Reading a Binder Against a HicB-Family Antitoxin, One Substitution at a Time

The target is a type II toxin-antitoxin system HicB family antitoxin from Gammaproteobacteria, and the sequence used may be one domain of it. Antitoxins of this family neutralize HicA toxins.

Target sequence: MDIQFPAVFEPQEPSGFFVRFVDIPEAITQGEDRIECEYNGAEVLSLILEEYFETEREIPRPSANVKNAHYIAPDAEIQAALLNRWAKNNLPSNGHVVIAPPPTTKECFTKAGQAMATG

The binder is a minibinder of 71 residues, and it starts from this sequence.

Starting design: QSSLSKEEIAELLRKSIRYYTRYFKRLGFDKSYEEVLKDMGLTEEDLVEEPPTKIARKLNSYYREVKRRRQ

In silico complex, binder last:
């Protein structure tokens, strides 16, 4: 099961596609074919979401059933962080551990070795 | 058919470049938005007038180069 965000591949002259994410406007890239667009799309999506976590920005949920969109998953570590953030339950529901301010960097990825600020 | 105008695409490109500027600062590269454009060999006019795929490719290459230098 993957968390996926819809991307639109906008055809360009003379060739190739400008890739944009419906829910995350600053996540843009390009590719010459579907495979390259998906690869570059996953890379840029992961990069942008990493900053959203590090800066405590609100992360939009993926829009469902976007026509003519290609659904692209970010890196596994980012997907785990998204699940954690969106699947929170209040204590003591026997669900996930609830922390008063969710630590976005400390939970999901520390590729740079930095801890994200907590609330 | 494209669903975006040139102006709309340019706005997305600006948002992405501003993101890269913040990201680079977090990696230790203290560069302004204008300096990032210059490093990529781009001007504000290029964001509207050049093919968006060309600009996006330059952004990807620049990001990868900066990330590699951090290592």
């Amino acid at each position: 099961m993957d968390i996926q965000f819809p991307a639109v591949f906008e055809p360009q002259e003379p060739s190739g596609f400008f890739v944009r994410f419906v829910d995350i406007p600053e996540a843009i890239t390009q590719g010459e074919d579907r495979i390259e667009c998906e690869y570059n799309g996953a890379e840029v999506l992961s990069l942008i979401l990493e900053e959203y976590f590090e800066t405590e920005r609100e992360i939009p949920r993926p829009s469902a059933n976007v026509k003519n969109a290609h659904y692209i998953a970010p890196d596994a570590e980012i997907q785990a962080a998204l699940l954690n953030r969106w699947a929170k339950n209040n204590l003591p529901s026997n669900g996930h551990v609830v922390i008063a301010p969710p630590p976005t960097t400390k939970e999901c990825f520390t590729k740079a070795g930095q801890a994200m600020a907590t609330g | 058919q494209s669903s975006l105008s040139k102006e709309e695409i340019a706005e997305l490109l600006r948002k992405s470049i501003r993101y890269y500027t913040r990201y680079f600062k977090r990696l230790g590269f203290d560069k302004s938005y204008e300096e990032v454009l210059k490093d990529m060999g781009l001007t504000e006019e290029d964001l509207v007038e050049e093919p968006p795929t060309k600009i996006a490719r330059k952004l990807n290459s620049y990001y990868r180069e900066v990330k590699r230098r951090r290592q």

Everything said here about structure and binding comes from computation; none of it has been measured in an experiment.

The site on the target has two parts. One is a helix running from Tyr39 to Glu54, where the oily residues Val44, Leu47 and Ile48 sit among the acidic Glu43, Glu50, Glu51 and Glu54. The other is a patch of strand and loop, with Phe17, Phe18, Arg20, Pro25, Glu26, Ile28, Thr29 and Gln30. The binder meets both with its helix 1 and helix 4, helped by a loop near its start. In each round below, substitutions are made in the best design so far, called the template. Try to answer each question before reading on.

Does L13Y + Y20F reduce the binder's predicted affinity for the target? Both residues are in the binder's helix 1. In the template, Leu13 rests against the target's Phe18, and Tyr20 against the target's Leu47. Yes, predicted affinity seems to fall a long way, so the template stays. Tyr13 still meets Phe18 and adds Ile28, while Phe20 keeps Leu47. Elsewhere, the binder's Lys15, Arg22 and Tyr63 lose contacts with Glu26, Glu51 and Leu47. Perhaps the bulkier Tyr13 disturbs its surroundings, but the two changes can't be separated.

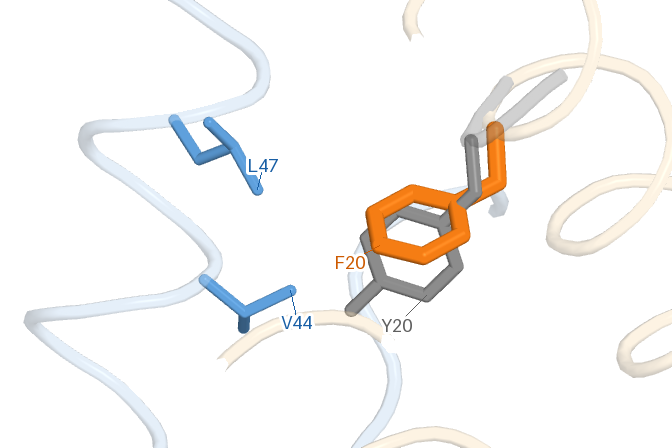
Close-up of Y20F, with the old side chain in gray, the new one in orange, and the target's Val44 and Leu47 in blue. Each close-up shows one of several predicted models, with close polar atoms joined by dashes; the description keeps to bonds found in a majority of the models.

Would the A56G variant be predicted to bind the target less well than the template? Ala56 is in the binder's helix 4, where its small side chain touches the target's Thr29 and Gln30. Yes, less well, and the template is kept. Gly56 has only a slight contact with Gln30 left. The binder's Leu12 also loses Pro25, and Ser16 loses its hydrogen bond to the backbone of Glu26. The likely reason is simple: glycine has no side chain to offer.

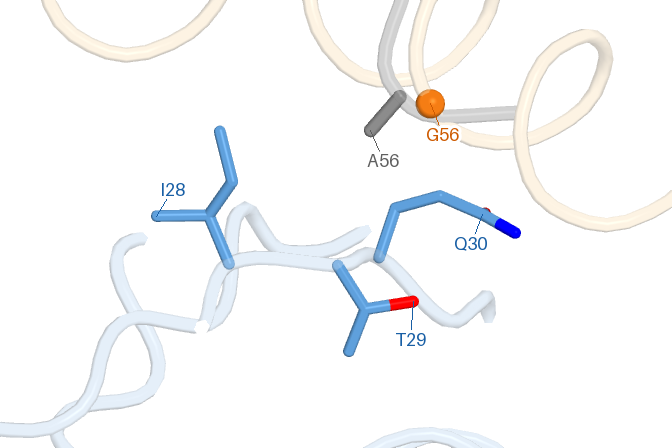
Close-up of A56G beside the target's Ile28, Thr29 and Gln30.

Does L4R + K15F impair the predicted binding of this binder? Leu4, in the loop before helix 1, lies against the target's Arg20. Lys15, in helix 1, lies against the target's Glu26. Yes, predicted binding is severely impaired, and the template stands. The model doesn't settle on a reliable placement for this variant, so its new contacts can't be described. Charge offers a possible reason: Arg4 would bring a positive charge towards Arg20, and Phe15 gives up the one that suited Glu26.

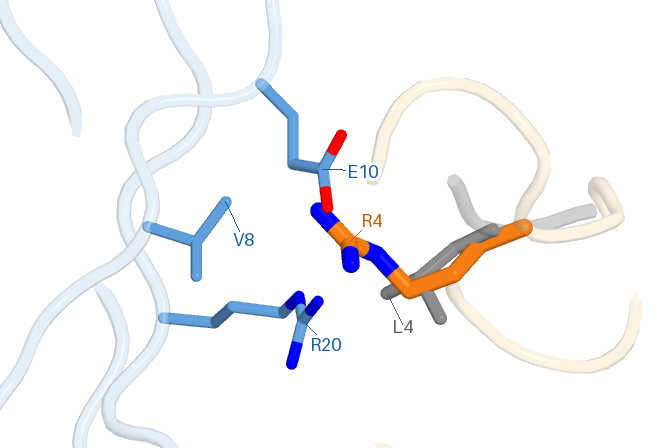
Close-up of L4R, laid onto the earlier design's pose, with the target's Val8, Glu10 and Arg20.

Does L12H + R22H reduce the predicted affinity? Both positions are in helix 1. Leu12 touches the target's Phe18, Arg20 and Pro25. Arg22 forms a salt bridge with the target's Glu51, although the target's own Arg57, of like charge, is close by. No, predicted affinity seems steady, and the template is unchanged. His12 keeps Pro25 and forms a hydrogen bond to its backbone, while His22 has no lasting contact. The binder's Arg26 now reaches Glu51, which may help offset what is lost.

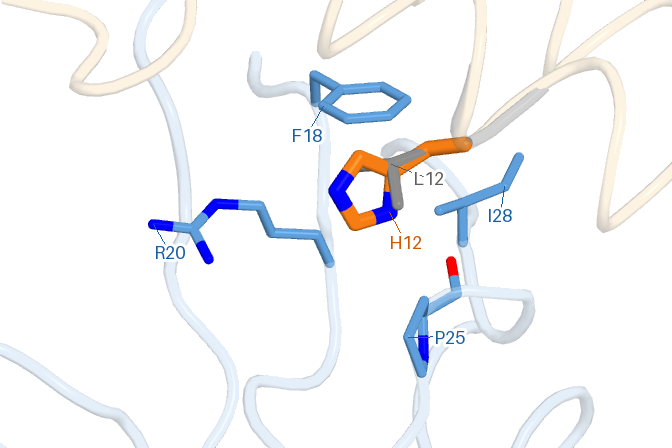
Close-up of L12H with the target's Phe18, Arg20, Pro25 and Ile28.

Would the S16A + R64H variant be predicted to bind less well than the template? Ser16, in helix 1, touches the target's Ile28 and forms a hydrogen bond to the backbone of Glu26. Arg64, in helix 4, has a hydrogen bond to the target's Asn40 and a salt bridge with Glu43. Yes, less well, so neither substitution is carried forward. Ala16 keeps Ile28 but has no hydroxyl to bond with. His64 keeps a hydrogen bond to Glu43 and loses Asn40. Tyr19 gains a hydrogen bond to Glu26, which doesn't appear to make up the difference. Lost polar contacts are the likely cause, though not at which position.

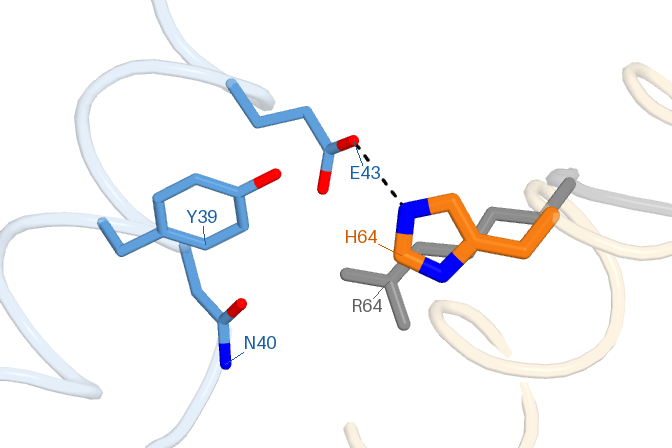
Close-up of R64H with the target's Tyr39, Asn40 and Glu43.

Does Y19M + K54E impair predicted binding? Tyr19, in helix 1, touches the target's Glu26, Leu47, Ile48 and Glu51, and forms a hydrogen bond to the backbone of Leu47. Lys54, in helix 4, has no lasting contact with the target. No, predicted binding improves, and this variant becomes the template. Met19 meets Glu26, Ile48, Glu51 and Tyr52, while Glu54 remains out of contact. The binder's Asn60 gains a hydrogen bond to Glu43, though Lys15 and Arg22 lose their contacts with Glu26 and Glu51. Methionine's flexible, oily side chain may suit this spot, but this round alone can't credit it over K54E.

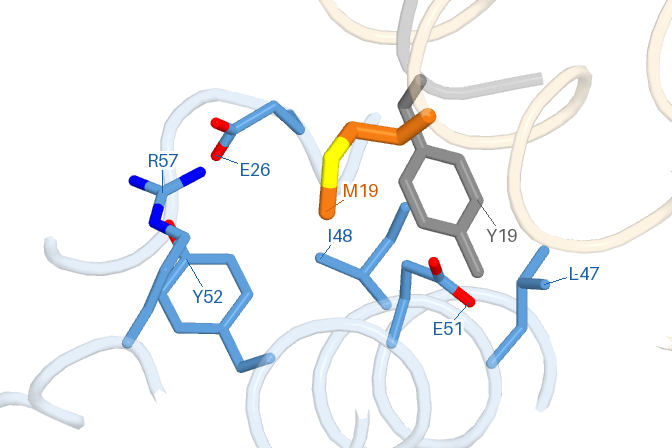
Close-up of Y19M with the target's Glu26, Leu47, Ile48, Glu51, Tyr52 and Arg57.

Does A56L reduce the predicted affinity? Position 56 returns, now in the new template, where Ala56 still touches the target's Thr29 and Gln30. No, predicted affinity seems to increase, and A56L joins the template. Leu56 keeps both neighbors and adds Phe18 and Ile28. The binder's Lys15 and Arg22 regain Glu26 and Glu51, and Asn60 exchanges its bond to Glu43 for one to Thr29. As the only substitution made, A56L can take the credit, probably because a larger oily side chain covers more of an oily patch.

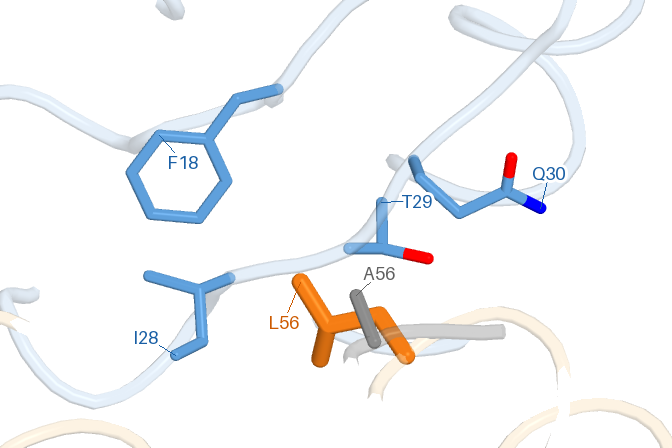
Close-up of A56L with the target's Phe18, Ile28, Thr29 and Gln30.

Would the L4N + L13M variant be predicted to bind less well than the template? Leu4 still lies against the target's Arg20, and Leu13 now rests on Ile28. No, about as well, so the template stays as it is. Asn4 has no lasting contact, while Met13 holds on to Ile28. Elsewhere, Ile9 leaves Phe18 and Met19 leaves Tyr52. Leucine and methionine are both oily and similar in size, which may be why position 13 tolerates the exchange.

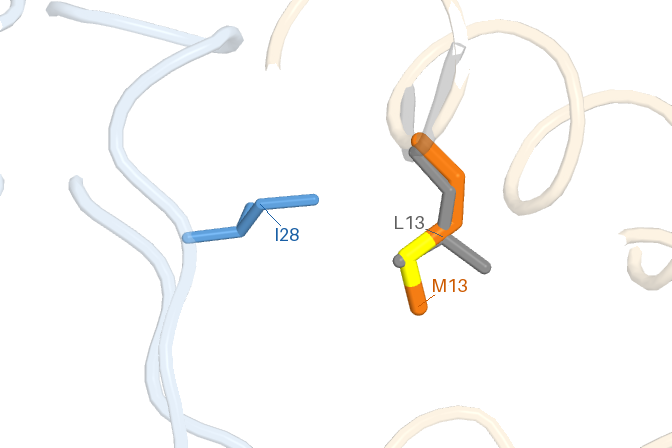
Close-up of L13M beside the target's Ile28.

Does Y20H + Y63S impair predicted binding? Tyr20, in helix 1, touches the target's Val44 and Leu47. Tyr63, in helix 4, touches Glu43 and Leu47. No, it improves predicted binding, and both substitutions enter the template. His20 keeps Leu47 but not Val44, and Ser63 only grazes Leu47. Meanwhile the binder's Lys67 forms a salt bridge with Glu43. That pairing of opposite charges may contribute, but the contacts don't fully explain the gain, nor show which substitution matters more.

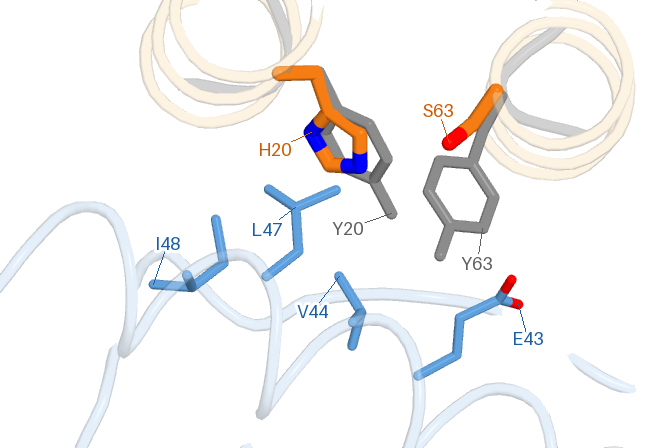
Close-up of Y20H + Y63S with the target's Glu43, Val44, Leu47 and Ile48.

Does M19Y reduce the predicted affinity? This puts the original tyrosine back into the current template, where Met19 touches the target's Glu26, Ile48, Glu51 and Tyr52. Yes, predicted affinity seems to decrease, and Met19 stays. Tyr19 keeps all of these but Tyr52 and gains a hydrogen bond to the target's Arg57. Ser16 loses its bond to the backbone of Glu26. The bulkier, more rigid ring probably fits less well here, and its new hydrogen bond doesn't compensate.

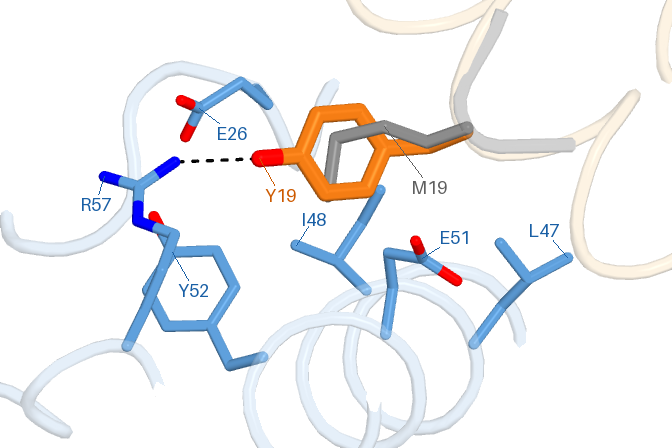
Close-up of M19Y with the target's Glu26, Leu47, Ile48, Glu51, Tyr52 and Arg57.

Would the L56M + R64K variant be predicted to bind less well than the template? Leu56 touches the target's Phe18, Ile28, Thr29 and Gln30. Arg64 has its hydrogen bond to Asn40 and its salt bridge with Glu43. Yes, far less well, and the template is kept. Met56 loses only Phe18, but Lys64 makes no lasting contact despite keeping the positive charge. Ser16 and Met19 also lose their contacts with Glu26 and Tyr52. Charge alone, it seems, doesn't secure position 64, though the two substitutions share this result.

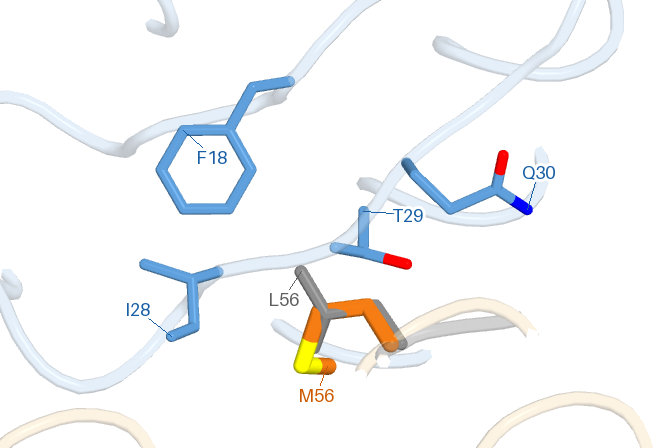
Close-up of L56M with the target's Phe18, Ile28, Thr29 and Gln30.

Does L4S + R26Q impair predicted binding? Leu4 lies against the target's Arg20. Arg26, in helix 1, forms salt bridges with the target's Glu50 and Glu51 and also touches Glu54. Yes, predicted binding is impaired, and the template stands. Ser4 loses its contact, and Gln26 keeps only Glu54. The likelier reason is at position 26, where neutral glutamine can't form salt bridges with the acidic helix, but L4S may play a part.

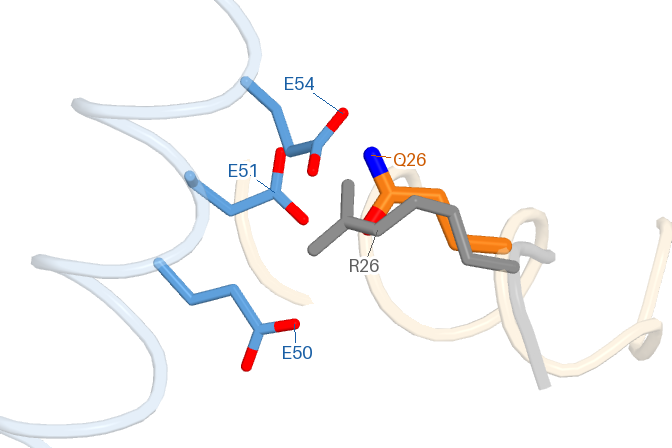
Close-up of R26Q with the target's Glu50, Glu51 and Glu54.

Does P52M + R64S reduce the predicted affinity? Pro52, at the helix 4 side of the interface, rests against the target's Phe18, and Arg64 holds Asn40 and Glu43 as before. Yes, predicted affinity seems to drop sharply, so nothing is carried forward. Met52 still meets Phe18, but Ser64 has no lasting contact. Leu13 also leaves Ile28, and Ser16 loses its bond to Glu26. Serine is short and uncharged, so the lost salt bridge is a plausible cause; the share due to P52M is unknown.

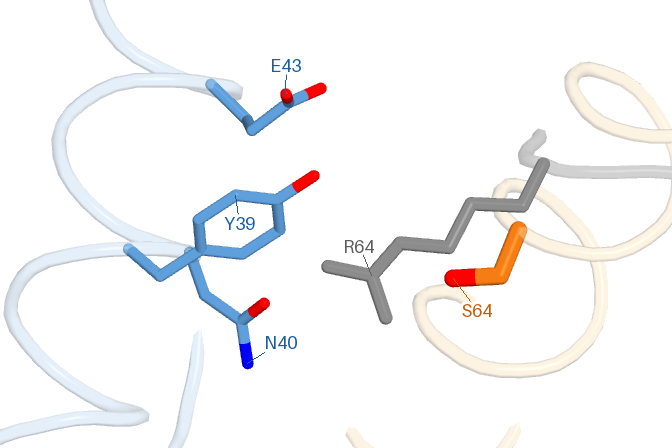
Close-up of R64S with the target's Tyr39, Asn40 and Glu43.

Would the R57T + R70W variant be predicted to bind less well than the template? The binder's Arg57, in helix 4, touches the target's Gln30. Arg70, near the binder's end, has no lasting contact. No, about as well, and the template remains. Thr57 has little hold on Gln30, and Trp70 is as detached as the arginine was. The contact with Gln30 may simply contribute little.

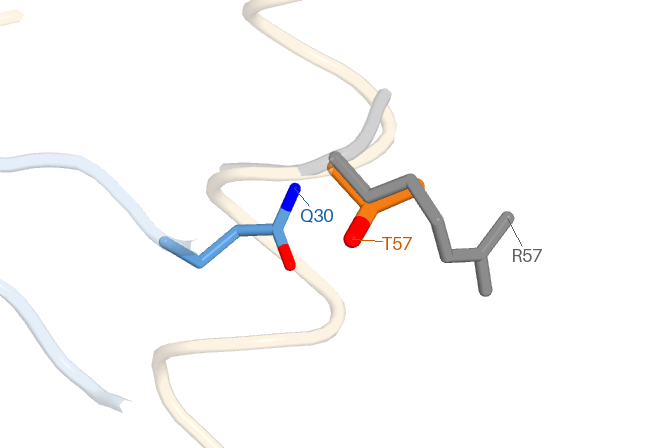
Close-up of R57T beside the target's Gln30.

Does M19Y + H20L impair predicted binding? Met19 touches the target's Glu26, Ile48, Glu51 and Tyr52, and His20 touches Leu47. Yes, predicted binding is badly impaired, and the template is unchanged. Tyr19 again exchanges Tyr52 for a hydrogen bond to the target's Arg57, and Leu20 keeps Leu47. Leu12 gains Ile28, while the binder's Arg57 leaves Gln30. M19Y alone gave a smaller decline, so H20L probably adds harm, perhaps because leucine lacks histidine's polar ring.

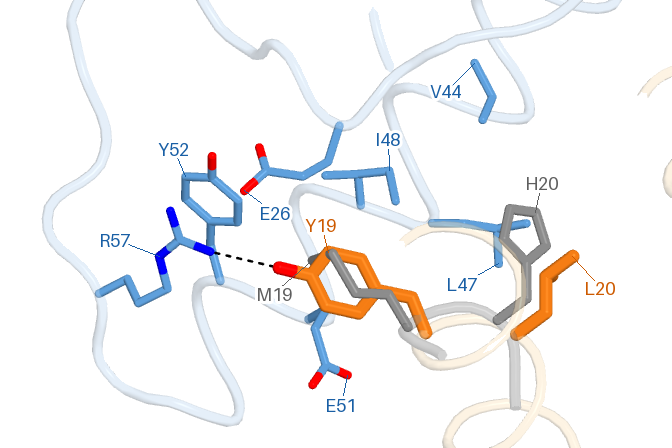
Close-up of M19Y + H20L with the target's Glu26, Val44, Leu47, Ile48, Glu51, Tyr52 and Arg57.

Does R70H reduce the predicted affinity? Arg70 has no lasting contact with the target. No, predicted affinity seems steady, and the template keeps its arginine. His70 is equally out of contact, so a neutral result is what one would expect.

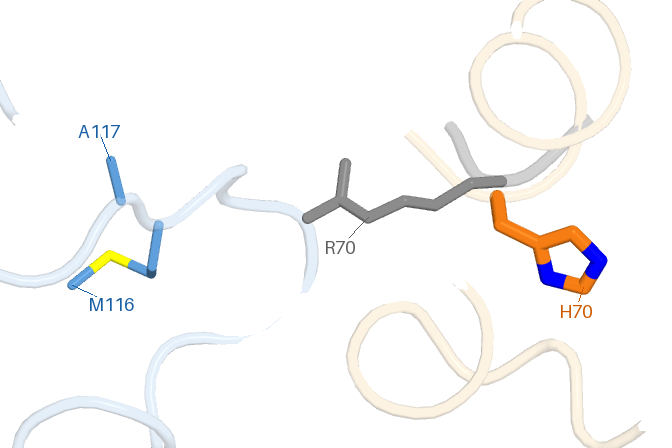
Close-up of R70H with the target's Met116 and Ala117.

Would the L12I + R57L variant be predicted to bind less well than the template? Leu12 touches the target's Pro25, and the binder's Arg57 touches Gln30. No, about as well, and the template stays. Ile12 meets Ile28 instead of Pro25, while Leu57 keeps Gln30. Leucine and isoleucine are equally oily and the same size, which fits a quiet result at position 12.

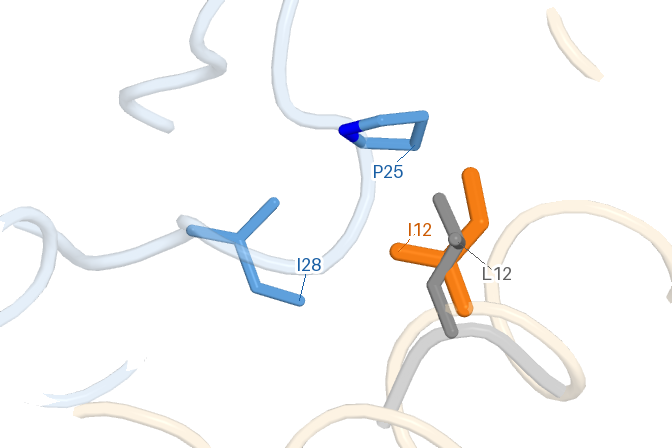
Close-up of L12I with the target's Pro25 and Ile28.

Does H20S impair predicted binding? His20 rests against the target's Leu47. Yes, predicted binding is impaired, and His20 is retained. Ser20 still touches Leu47, so the listed contacts don't reveal the loss. Serine is much smaller than histidine and has no ring, so it probably covers less of the oily surface.

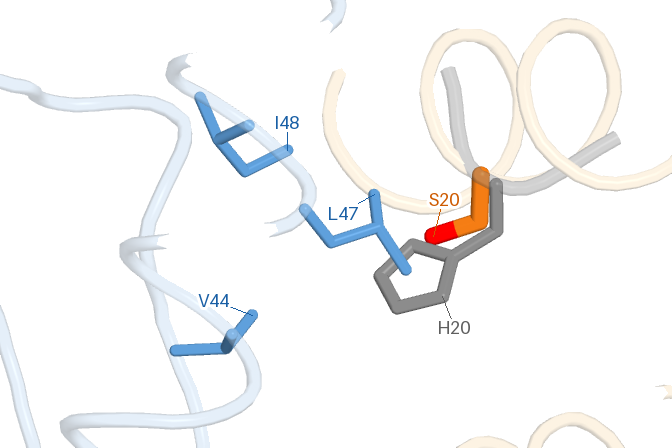
Close-up of H20S with the target's Val44, Leu47 and Ile48.

Does T53L + R64V reduce the predicted affinity? Thr53, in helix 4, touches the target's Gln12, Phe18 and Gln30, and Arg64 again holds Asn40 and Glu43. Yes, predicted affinity seems to decrease, and the template stands. Leu53 keeps its neighbors and adds Gly16 and Phe17, but Val64 has no lasting contact. An uncharged valine can't form a salt bridge with Glu43, and the wider contact at position 53 doesn't appear to make up for that.

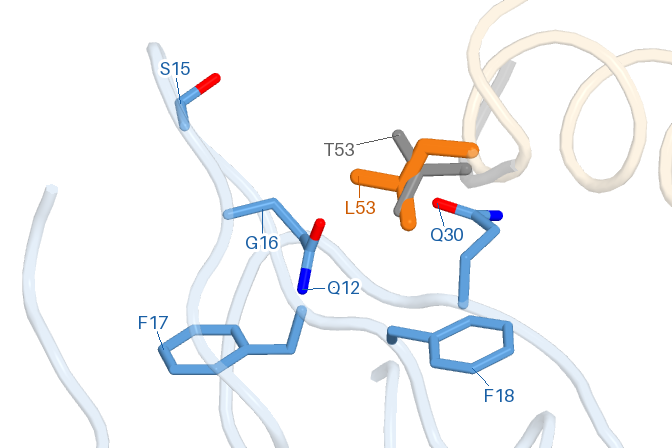
Close-up of T53L with the target's Gln12, Ser15, Gly16, Phe17, Phe18 and Gln30.

The overall best is therefore the template that emerged from Y20H + Y63S. It carries Y19M, Y20H, K54E, A56L and Y63S, and its predicted binding is far better than the starting design's.

Final design: QSSLSKEEIAELLRKSIRMHTRYFKRLGFDKSYEEVLKDMGLTEEDLVEEPPTEILRKLNSYSREVKRRRQ

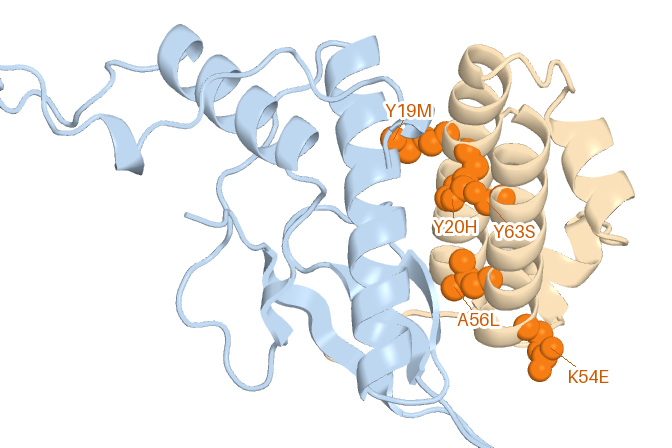
The whole final complex, with the target in pale blue, the binder in pale orange, and the side chains that differ from the start as orange spheres.

What does this target want from a binder? The predictions favor oily side chains against its strand patch and positive charge against its acidic helix. Position 56 gives the clearest lesson. It faces Phe18, Ile28, Thr29 and Gln30, and leucine is predicted to beat alanine, which beats glycine. Methionine there appeared only in a poor pair, so its own effect is unknown.

Position 19 favors methionine over tyrosine in the later template, where that exchange was tested alone. Position 20, against Leu47, favors histidine over serine, and probably over leucine. Tyrosine gave way to histidine only alongside Y63S, so that preference is less certain.

For the acidic helix, the predictions favor keeping arginine at position 64, near Asn40 and Glu43. Histidine, lysine, serine and valine all came with declines, though always beside another substitution. Arginine at 26 also looks valuable opposite Glu50 and Glu51, with the same caution. Arginine at 22 seems less critical, since histidine was tolerated there together with L12H.

Ser16 is worth keeping for its hydrogen bond to the backbone of Glu26. Losing that bond accompanies several declines, although it could be a symptom rather than a cause. Positions 12 and 13 accept modest changes such as isoleucine and methionine, while tyrosine at 13 appeared in a pair that fared far worse. Positions 57 and 70 look free to vary.

The things to avoid are shrinking the side chain at 56 or 20, giving up arginine at 64, and placing positive charge near Arg20, the last resting on one paired result. A new contact is not enough in itself: Tyr19 and Leu53 both gained some in variants predicted to bind less well.